# Worked example: swapping residues in a minibinder for a DUF4476 domain-containing protein

The target is a DUF4476 domain-containing protein from Flavobacteriales.

Target sequence: MKKVFLILVCFFAMTVNAQDLSDLRVLLQKGEKSESATKSLITNSSENYHKTKKPIFEAFFAVGNFFMAKHAVNPLSKFSYFNKGKKALESAVIKDPKNLEIRFMRYISQEQTPSFLGYNKDLSSDRTFILSEYKKSNDEDLVRRIKMHFKI

Starting binder sequence: EEEEEEEEEKEEIKENLGEAKIFAFFVKFLSDEEAEEVIEQFENLIEKYKKKIKKYKNPEVKEAAKRLIEIVEALIELIKKKLQ

Predicted starting complex, target first:
């Protein structure tokens, strides 16, 4: 009884993980222009991280918080969202440092962070890593997004 | 419905109160243009809560909002001193 229930919960989480990664990439592309898409990005990535512990979901959660920092008007709320995003993104990089998509999300996030927040220390190393590794990736969508960003 | 809205605003106010001390540390790194923009948004925030305090029914929410106004006023003064 207990073992069967536990197995069912784990199976559901694994199935949702594959679908939710694809959905999160769509939400990521809409989030800067849509607060509702950003709120969905945050909620879905947080749930997927809790279920799977995969660092990629922490990185999507981080970008969602950075988009909320852009959407919020109140400077203290902007600051809170920034701090949540920074904490989550650095955690994701620590846990999976050779993940190309995570490093690309950090590069873009630091590029767009106002300099007074001091979140700009990894731009050179992340750029070097991304440019040395993107040709080895078999993720055609990710490679396309990297090429578009760097105009290569 | 209205009670749920005040509870959500209470959580937002509490979060802002917690961030205010840390934000004060970053004031010295603001550019003059950033500082002026932050002052404007803080003034808007103060006006928003001054209006809402008149309508809040929960005394804990009223007190939290008054505390937030006081801290934001102190942050405005800190930023203005940096601009001098």
């Amino acid at each position: 009884m207990k073992k069967v229930f536990l197995i069912l919960v784990c199976f559901f989480a694994m199935t949702v993980n594959a679908q939710d990664l694809s959905d999160l990439r769509v939400l990521l592309q809409k989030g800067e222009k849509s607060e509702s898409a950003t709120k969905s990005l945050i909620t879905n990535s947080s749930e997927n991280y809790h279920k799977t512990k995969k660092p990629i979901f922490e990185a999507f959660f981080a970008v969602g918080n950075f988009f909320m920092a852009k959407h919020a008007v109140n400077p203290l709320s902007k600051f809170s969202y920034f701090n949540k995003g920074k904490k989550a993104l650095e955690s994701a990089v620590i846990k999976d440092p050779k993940n190309l998509e995570i490093r690309f999300m950090r590069y873009i996030s630091q590029e767009q962070t106002p300099s007074f927040l001091g979140y700009n220390k990894d731009l050179s190393s992340d750029r070097t890593f991304i440019l040395s590794e993107y040709k080895k990736s078999n993720d055609e969508d990710l490679v396309r997004r990297i090429k578009m960003h760097f105009k290569i | 419905e209205e009670e749920e809205e005040e509870e959500e605003e209470k959580e937002e106010i509490k979060e802002n109160l917690g961030e205010a001390k840390i934000f004060a540390f970053f004031v010295k790194f603001l550019s003059d243009e950033e500082a002026e923009e932050v002052i404007e948004q803080f003034e808007n925030l103060i006006e928003k809560y001054k209006k809402k305090i008149k309508k809040y029914k929960n005394p804990e929410v009223k007190e939290a909002a008054k505390r937030l106004i006081e801290i934001v006023e102190a942050l405005i003064e800190l930023i203005k001193k940096k601009l001098q």

Nothing here was measured in a laboratory: the structures are computed models, and each effect on binding was called from a structure prediction model's own score for the interface.

## Step 1: I22M, F29Y and F42W

Three greasy side chains of the binder were swapped together. On helix 1, Ile22 lay against the target's Phe79 and Phe29 against its Phe116. On helix 2, Phe42 covered the target's Pro75 and Leu76. The swaps brought in a flexible methionine, a tyrosine with its added hydroxyl, and a larger tryptophan.

In the binder, this trio was predicted to produce much looser binding than the starting design, which therefore stayed in place. The model found no dependable placement, so no new contacts can be read. One possible reason is that the larger or more polar rings suited these greasy contacts poorly, but the three effects cannot be separated.

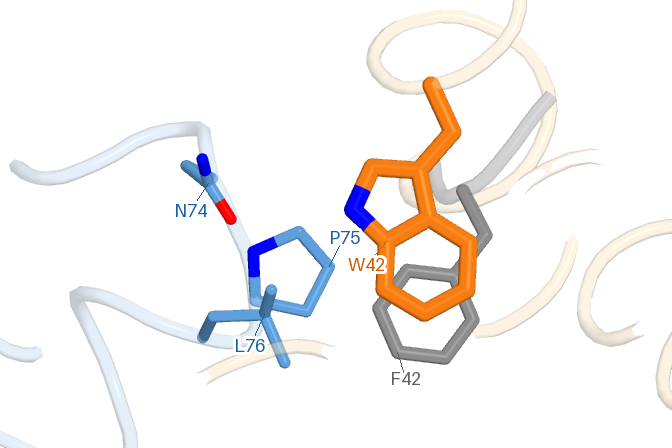
F42W in the binder, with the old side chain in gray, the new one in orange and the target's Asn74, Pro75 and Leu76 in blue. The close-ups each come from a single predicted structure, whose polar contacts are dashed; a bond that most other predictions lack is treated as absent in the text.

## Step 2: N16D, L30M and L45A

Asn16, on helix 1 of the binder, hydrogen-bonded to the target's Asn74 and Ser77 and rested on Leu76. Leu30, in the loop after that helix, touched Phe116, and Leu45 on helix 2 touched Asn74. The swaps gave position 16 a negative charge, exchanged one greasy side chain for another at 30, and trimmed position 45 to a methyl group.

Consider N16D, L30M and L45A as a set: it was predicted to hurt binding to the target badly, and the starting design was kept. Again the modelled complex was too uncertain to show contacts, so the cause stays open.

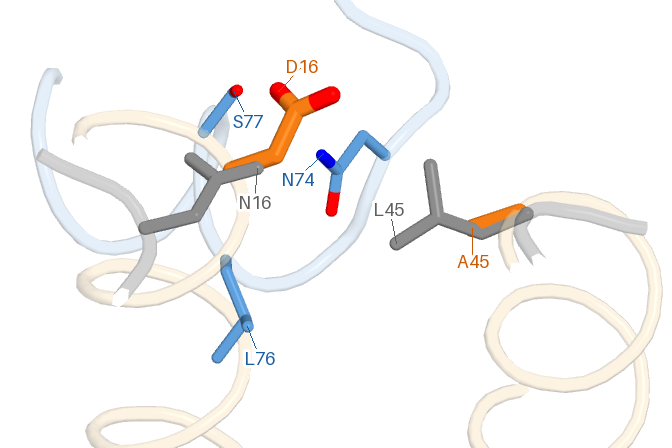
N16D and L45A laid onto the earlier design's pose, near the target's Asn74, Leu76 and Ser77.

## Step 3: N16D, L45A and V72D

Two of those swaps returned with a new partner. Asn16 and Leu45 had the contacts just described, while Val72, on helix 3 of the binder, only grazed the target's Leu76. V72D replaced its greasy side chain with a short, acidic one.

Binding to the target was assessed for the triple variant, and it was predicted to bind far more strongly than the starting design. All three swaps were carried forward. Asp72 now hydrogen-bonded to the target's Asn74, Ala45 rested on Val73 and Asn74, and Asp16 kept Leu76 and Ser77 but lost its hydrogen bonds. A polar partner for Asn74 may have helped, though the three swaps were not tested singly.

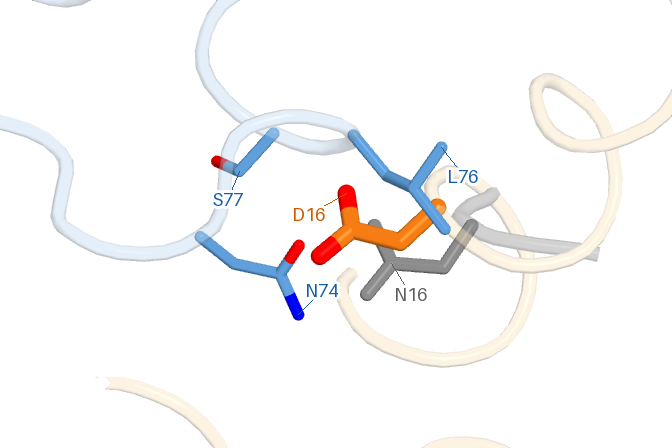
N16D in the binder, beside the target's Asn74, Leu76 and Ser77.

## Step 4: E19L, I22K and Q41E

On helix 1, Glu19 lay against the target's Phe79 and Ser80, and Ile22 against Phe79. On helix 2, Gln41 touched Pro75 and Lys78. The swaps made position 19 greasy, position 22 positively charged and position 41 negatively charged.

Compared with the best design so far, E19L, I22K and Q41E in the binder were predicted to produce equivalent binding, and none was carried forward. Each new side chain touched the same target residues as the old one. Lysine's long carbon chain can still lie against an aromatic ring, which may be why position 22 accepted a charge.

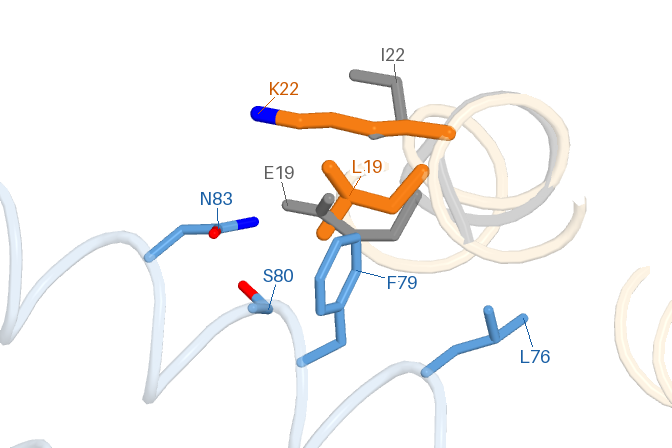
E19L and I22K in the binder, facing the target's Leu76, Phe79, Ser80 and Asn83.

## Step 5: F26Y, F29P and K48R

Phe26, on helix 1 of the binder, rested on the target's Phe79, and Phe29, near the end of that helix, made marginal contact with Phe116. Lys48 on helix 2 had no lasting contact with the target. The swaps introduced a hydroxyl, a proline and a different positively charged side chain.

Now take F26Y, F29P and K48R: together they were predicted to hurt binding to the target severely, so the best design so far was unchanged. No reliable pose emerged. Proline tends to disrupt helices, which makes F29P a plausible culprit, but not a proven one.

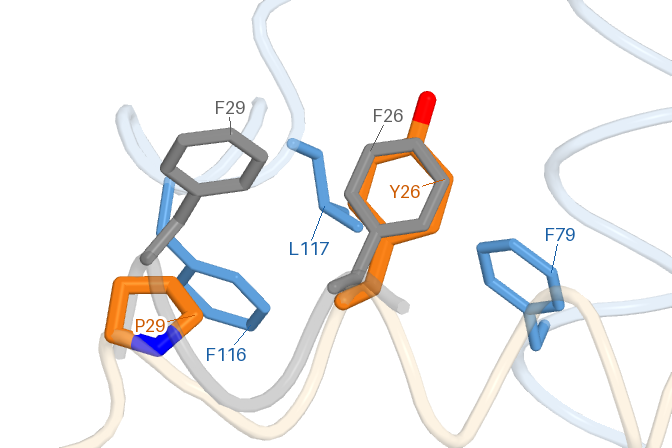
F26Y and F29P in the binder, near the target's Phe79, Phe116 and Leu117.

## Step 6: F29H, A45R and D72E

Phe29 still only skimmed the target's Phe116. Ala45 sat on Val73 and Asn74, and Asp72 hydrogen-bonded to Asn74. The swaps put a more polar ring at 29, a long, positively charged side chain at 45, and an acid one carbon longer at 72.

What was assessed was binding to the target, and this variant was predicted to bind far less strongly than the best design so far, which stayed. The model gave no trustworthy contacts. Arginine's bulk where alanine had fitted is one likely problem; the other two swaps may have contributed.

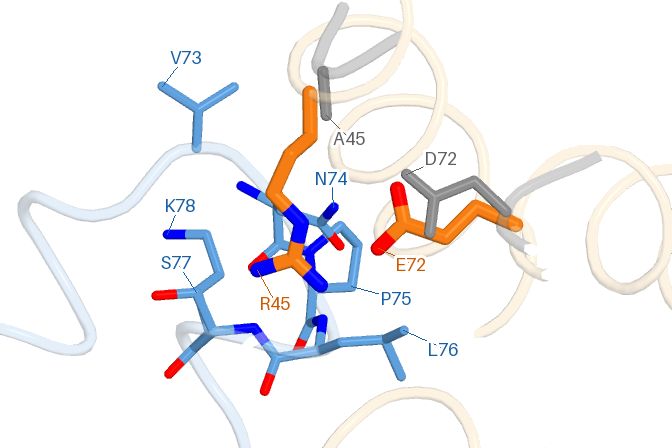
A45R and D72E laid onto the earlier design's pose, close to the target's Val73, Asn74 and Leu76.

## Step 7: D16M, Q41W and L75M

Asp16 rested on the target's Leu76 and Ser77, Gln41 on Pro75 and Lys78, and Leu75, on helix 3 of the binder, on Leu76. Position 16 lost its charge to a greasy methionine, position 41 gained a large aromatic ring, and position 75 exchanged leucine for methionine.

In the binder, D16M, Q41W and L75M were predicted to produce binding equivalent to that of the best design so far, and were not kept. Met16 added contact with Asn74 and Trp41 held the old contacts, while Met75 lost its hold on Leu76. Gains and losses may have cancelled.

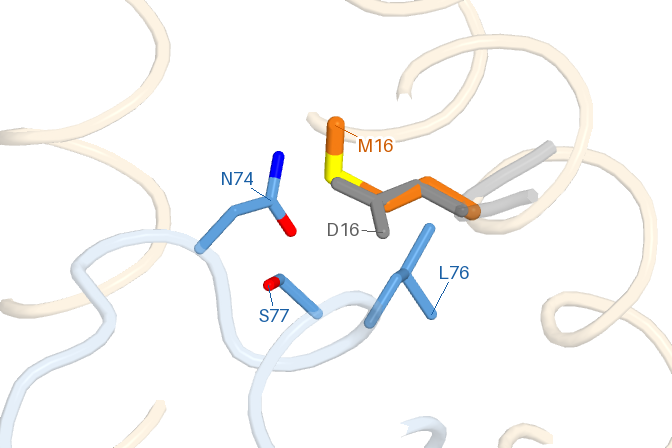
D16M in the binder, against the target's Asn74, Leu76 and Ser77.

## Step 8: D16N, E19R and A20W

These three neighbors lie on helix 1. Asp16 touched the target's Leu76 and Ser77, Glu19 touched Phe79 and Ser80, and Ala20 touched Leu76. The swaps restored the original asparagine, reversed the charge at 19 and put a very large ring in place of a methyl group at 20.

As for D16N, E19R and A20W, the set was predicted to hurt binding to the target badly, and the best design so far stood. Asn16 did gain hydrogen bonds to Ser77, but Arg19 lost Phe79 and kept only slight contact with Ser80. The lost contact with Phe79 and the bulk of Trp20 are both reasonable suspects.

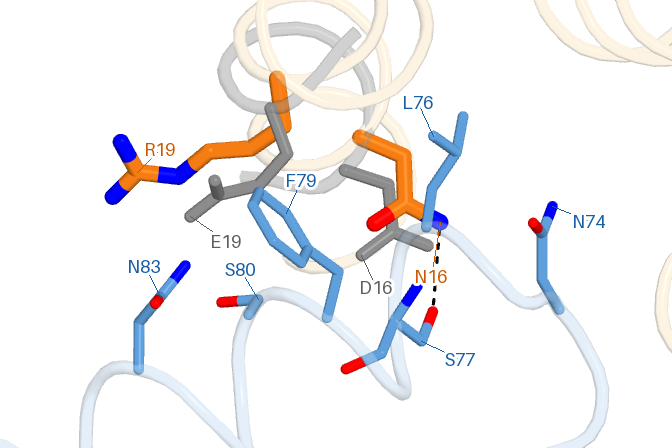
D16N and E19R in the binder, near the target's Ser77, Phe79 and Ser80.

## Step 9: E19L, F26L and V38T

Glu19 lay on the target's Phe79 and Ser80, Phe26 on Phe79, and Val38, on helix 2 of the binder, on Pro75. The swaps made position 19 greasy, replaced an aromatic ring with a smaller leucine at 26, and put a hydroxyl on position 38.

Binding to the target was again the test, and this variant was predicted to bind more strongly than the best design so far. E19L, F26L and V38T were carried forward. All three positions kept their contacts, although Glu34 elsewhere lost its touch on Phe116. Leucine probably suits the greasy face of Phe79 better than a charged glutamate does, but the gain belongs to the set.

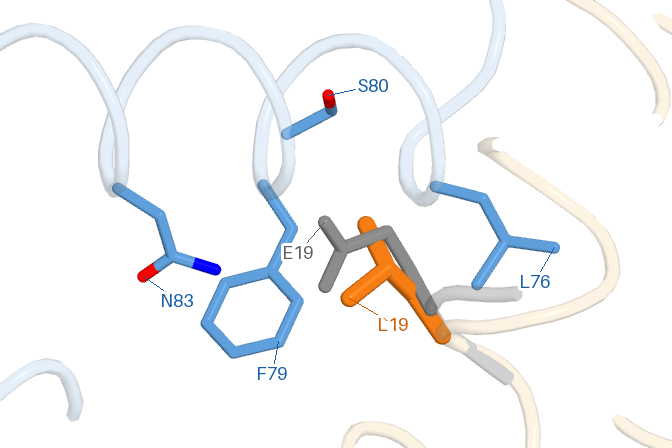
E19L in the binder, facing the target's Leu76, Phe79, Ser80 and Asn83.

## Step 10: E12L, E15Y and Q41D

Glu12 had no lasting contact with the target. Glu15, one helical turn further along, hydrogen-bonded to Ser80 and formed a salt bridge with Lys84. Gln41 rested on Pro75 and Lys78. The swaps brought in a greasy leucine, an uncharged aromatic ring and a short acid.

E12L, E15Y and Q41D in the binder were predicted to produce much looser binding than the best design so far, so they were dropped. Tyr15 turned to Asn74, Leu76 and Ser77, while Asp16 lost its contacts there. Tyrosine cannot replace the negative charge that glutamate offered Lys84, a likely part of the loss.

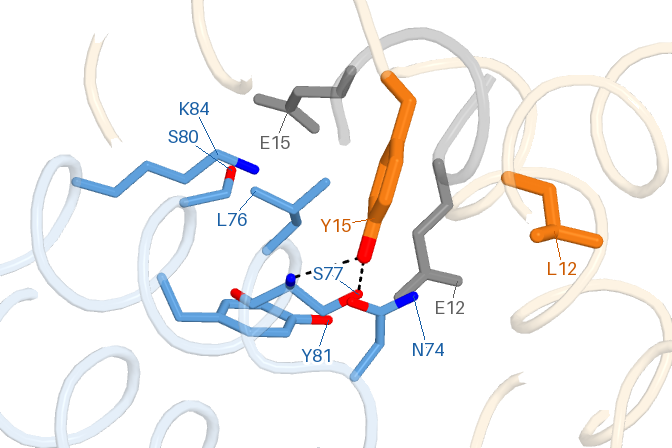
E15Y and E12L in the binder, near the target's Ser77, Ser80 and Lys84.

## Step 11: D16V, A20G and T38I

Asp16 touched the target's Leu76 and Ser77 and hydrogen-bonded to Ser77. Ala20 barely reached Leu76, and Thr38 rested on Pro75. The swaps made position 16 greasy, removed the last side-chain carbon at 20 and gave position 38 a larger, greasy side chain.

Look at D16V, A20G and T38I together: they were predicted not to change binding to the target, and the best design so far was retained. Val16 kept only Leu76, but Ile38 added Phe116 to Pro75. That new greasy contact may have offset the lost hydrogen bond.

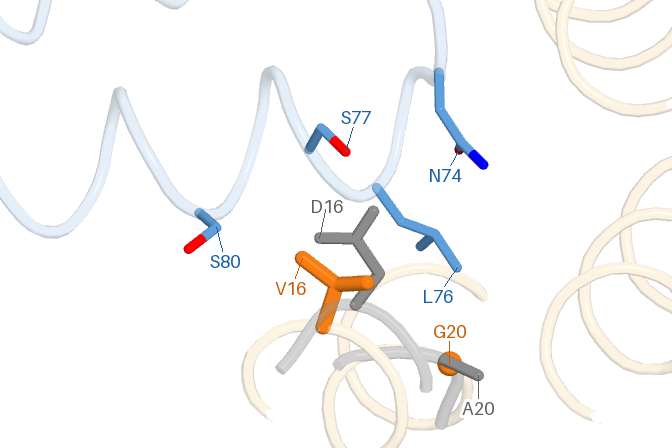
D16V and A20G in the binder, beside the target's Leu76, Ser77 and Ser80.

## Step 12: E15Q, E34R and F42V

Glu15 held its hydrogen bond to the target's Ser80 and its salt bridge with Lys84. Glu34, on helix 2 of the binder, only brushed Pro114, Ser115 and Phe116, and Phe42 covered Pro75 and Leu76. The swaps neutralized one acid, turned the other into a base and shrank the aromatic ring to valine.

It was binding to the target that was assessed, and the variant was predicted to bind far less strongly than the best design so far, which remained. No dependable pose was found. The lost charge at 15 and the smaller greasy surface at 42 are both plausible causes.

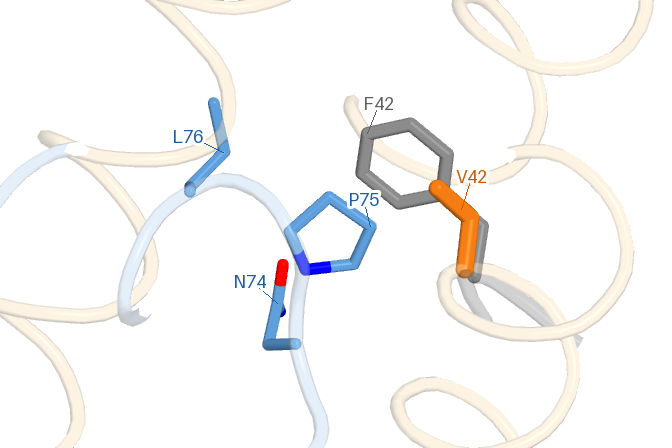
F42V laid onto the earlier design's pose, over the target's Asn74, Pro75 and Leu76.

## Step 13: I22K, L30M and E40K

Ile22 lay against the target's Phe79 and Leu30 against Phe116, while Glu40, on helix 2 of the binder, had no lasting contact. The swaps placed lysines at 22 and 40 and a methionine in the loop.

Compared with the best design so far, I22K, L30M and E40K in the binder were predicted to produce tighter binding, and all three were carried forward. Lys22 and Met30 kept the old contacts, and Lys40 still had none. Elsewhere, Phe29 settled on Phe116, and Glu34 both touched Phe116 and hydrogen-bonded to the backbone of Ser115. The firmer hold around Phe116 may explain the gain, but no single swap can claim it.

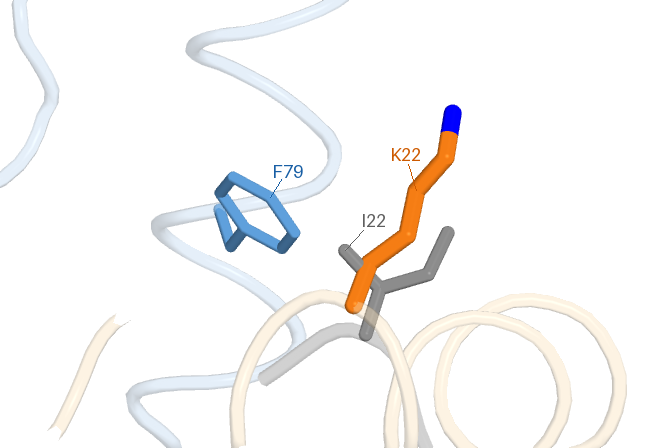
I22K in the binder, against the target's Phe79.

## Step 14: L19M, F42E and A45Q

Leu19 rested on the target's Phe79 and Ser80, Phe42 on Pro75 and Leu76, and Ala45 on Val73 and Asn74. The swaps put in a flexible methionine, an acid in place of a ring, and a longer polar side chain in place of a methyl group.

Turning to L19M, F42E and A45Q, the set was predicted to hurt binding to the target badly, so it was set aside. The contacts could not be modelled with confidence. A charged glutamate facing Pro75 and Leu76 is the most obvious mismatch, though only an inferred one.

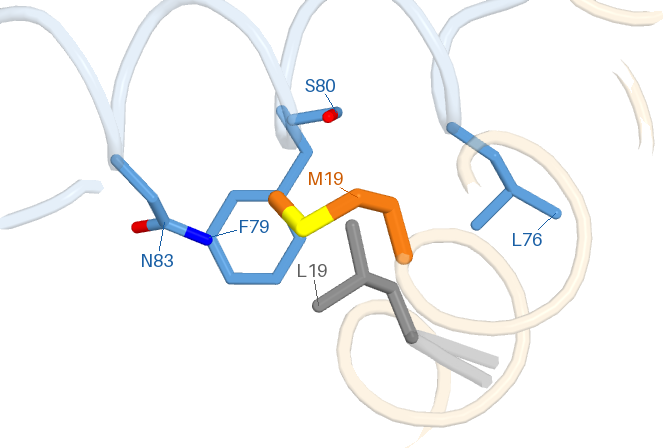
L19M laid onto the earlier design's pose, near the target's Leu76, Phe79 and Ser80.

## Step 15: L19I, E34K and A45V

Leu19 and Ala45 had the same contacts as before, and Glu34 touched the target's Phe116 and hydrogen-bonded to the backbone of Ser115. The swaps put a branched isomer at 19, a positive charge at 34 and a larger greasy side chain at 45.

Binding to the target was assessed, and this variant was predicted to bind less strongly than the best design so far, which stayed. Ile19 exchanged Ser80 for Leu76, Lys34 lost the hydrogen bond, and Val45 lost Val73. Asp72 also lost its hydrogen bond to Asn74. These lost polar contacts fit the weaker prediction.

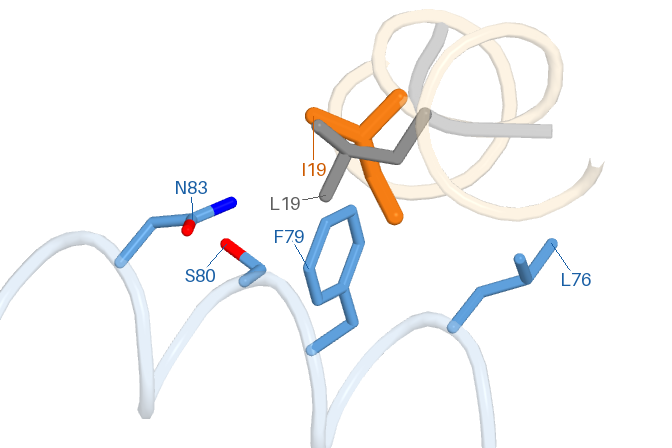
L19I in the binder, facing the target's Leu76, Phe79 and Ser80.

## Step 16: E12D, D16V and L68F

Glu12 barely reached the target's Ser77. Asp16 touched Leu76 and Ser77 and hydrogen-bonded to Ser77, and Leu68, on helix 3 of the binder, only skimmed Asn74 and Leu76. The swaps shortened an acid, made position 16 greasy and put an aromatic ring at 68.

E12D, D16V and L68F in the binder were predicted to produce looser binding than the best design so far, and were not kept. Phe68 made fuller contact with Asn74 and Leu76, yet position 16 lost its hydrogen bond and Glu15 lost the one to Ser80. Extra greasy contact perhaps did not repay those losses.

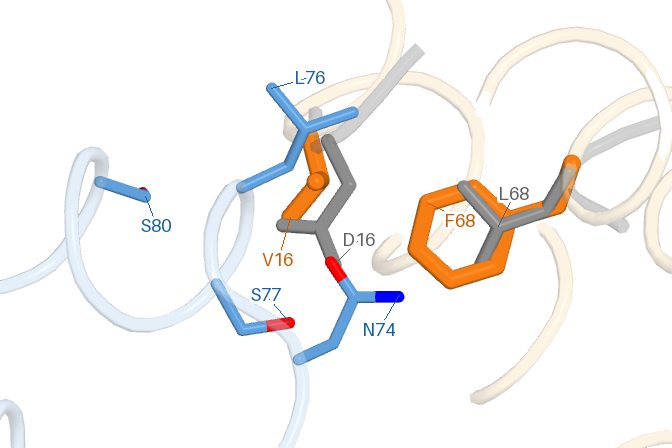
D16V and L68F in the binder, near the target's Asn74, Leu76 and Ser77.

## Step 17: D16N, K22E and L26F

Asp16 had the contacts just described. Lys22 lay on the target's Phe79, and Leu26 on Phe79 and Phe116. The swaps removed a charge at 16, reversed one at 22 and restored the aromatic ring at 26.

With D16N, K22E and L26F, the prediction was no change in binding to the target, and the best design so far was kept. Asn16 and Glu22 held the old contacts, and Phe26 added Leu117. Preserved contacts fit the level result.

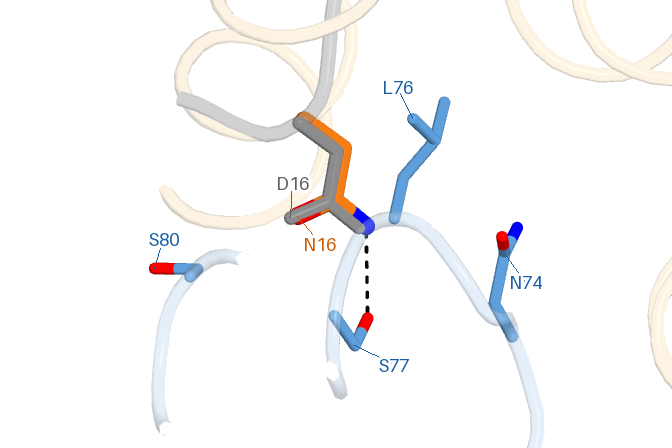
D16N in the binder, beside the target's Leu76, Ser77 and Ser80.

## Step 18: F29A, Q41R and L68R

Phe29 rested on the target's Phe116, Gln41 on Pro75 and Lys78, and Leu68 lightly on Asn74 and Leu76. The swaps cut a ring down to a methyl group and introduced two arginines.

Binding to the target was the question, and the variant was predicted to bind far less strongly than the best design so far, which held its place. Arg68 gained hydrogen bonds to Asn74 and Ser77, but Arg41 sat close to Lys78, where like charges repel. That repulsion and the smaller side chain at 29 are both likely contributors.

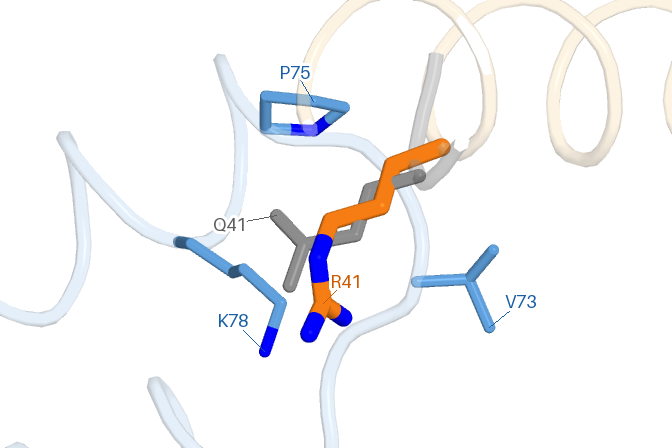
Q41R in the binder, near the target's Val73, Pro75 and Lys78.

## Step 19: E9D, D16L and Q41G

Glu9, early in helix 1 of the binder, had no lasting contact with the target. Asp16 and Gln41 kept the contacts already described. The swaps shortened an acid, made position 16 greasy and removed the side chain at 41.

E9D, D16L and Q41G in the binder were predicted to produce binding equivalent to that of the best design so far, and were not carried forward. Leu16 kept Leu76 and Ser77 without the hydrogen bond, and Gly41 only grazed Val73 and Pro75. The contacts lost do not explain why the prediction held level.

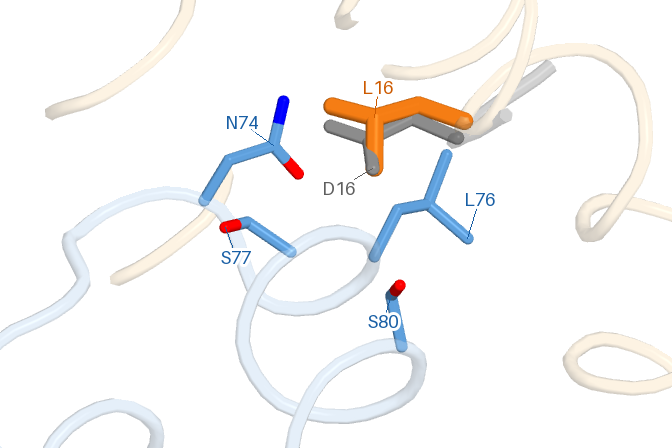
D16L in the binder, against the target's Asn74, Leu76 and Ser77.

## The best design overall

The best design was the one reached in step 13, with N16D, E19L, I22K, F26L, L30M, V38T, E40K, L45A and V72D. It was predicted to bind far more strongly than the starting design.

Final binder sequence: EEEEEEEEEKEEIKEDLGLAKKFAFLVKFMSDEEAEETIKQFENAIEKYKKKIKKYKNPEVKEAAKRLIEIDEALIELIKKKLQ

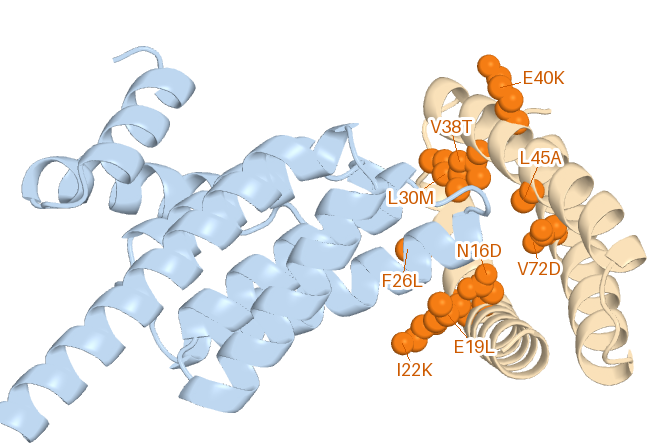
The whole final complex, with the target in pale blue, the binder in pale orange and the side chains that differ from the start as orange spheres.

## What this target wants from a binder

The predictions favor a greasy core on the binder, facing the target's Pro75, Leu76, Phe79 and Phe116. Phe29 and Phe42 look most worth keeping: every set that changed either one was predicted far worse, although other swaps were always present. Leucine is favored at 19, where sets with arginine, methionine or isoleucine lost ground. Position 26 accepted leucine or phenylalanine, but the set with tyrosine failed.

Around that core, a few polar contacts seem valuable. Glu15 pairs with the target's Lys84, and both sets that removed its charge were predicted far worse. Glu34 is best left acidic, since the sets with lysine or arginine there lost ground. Asp72 reaches the target's Asn74, and the one set that lengthened it failed.

Small size is favored at 45, where arginine, glutamine and valine all appeared in losing sets, and at 20, where glycine was tolerated but the set with tryptophan was not. Positions 16, 22 and 38 are more forgiving, each accepting both polar and greasy side chains in at least one set that held level or improved. Position 41 also tolerated variety, but a positive charge there, close to the target's Lys78, is best avoided. Because swaps were always made in threes, these are leanings to test one at a time, not settled rules.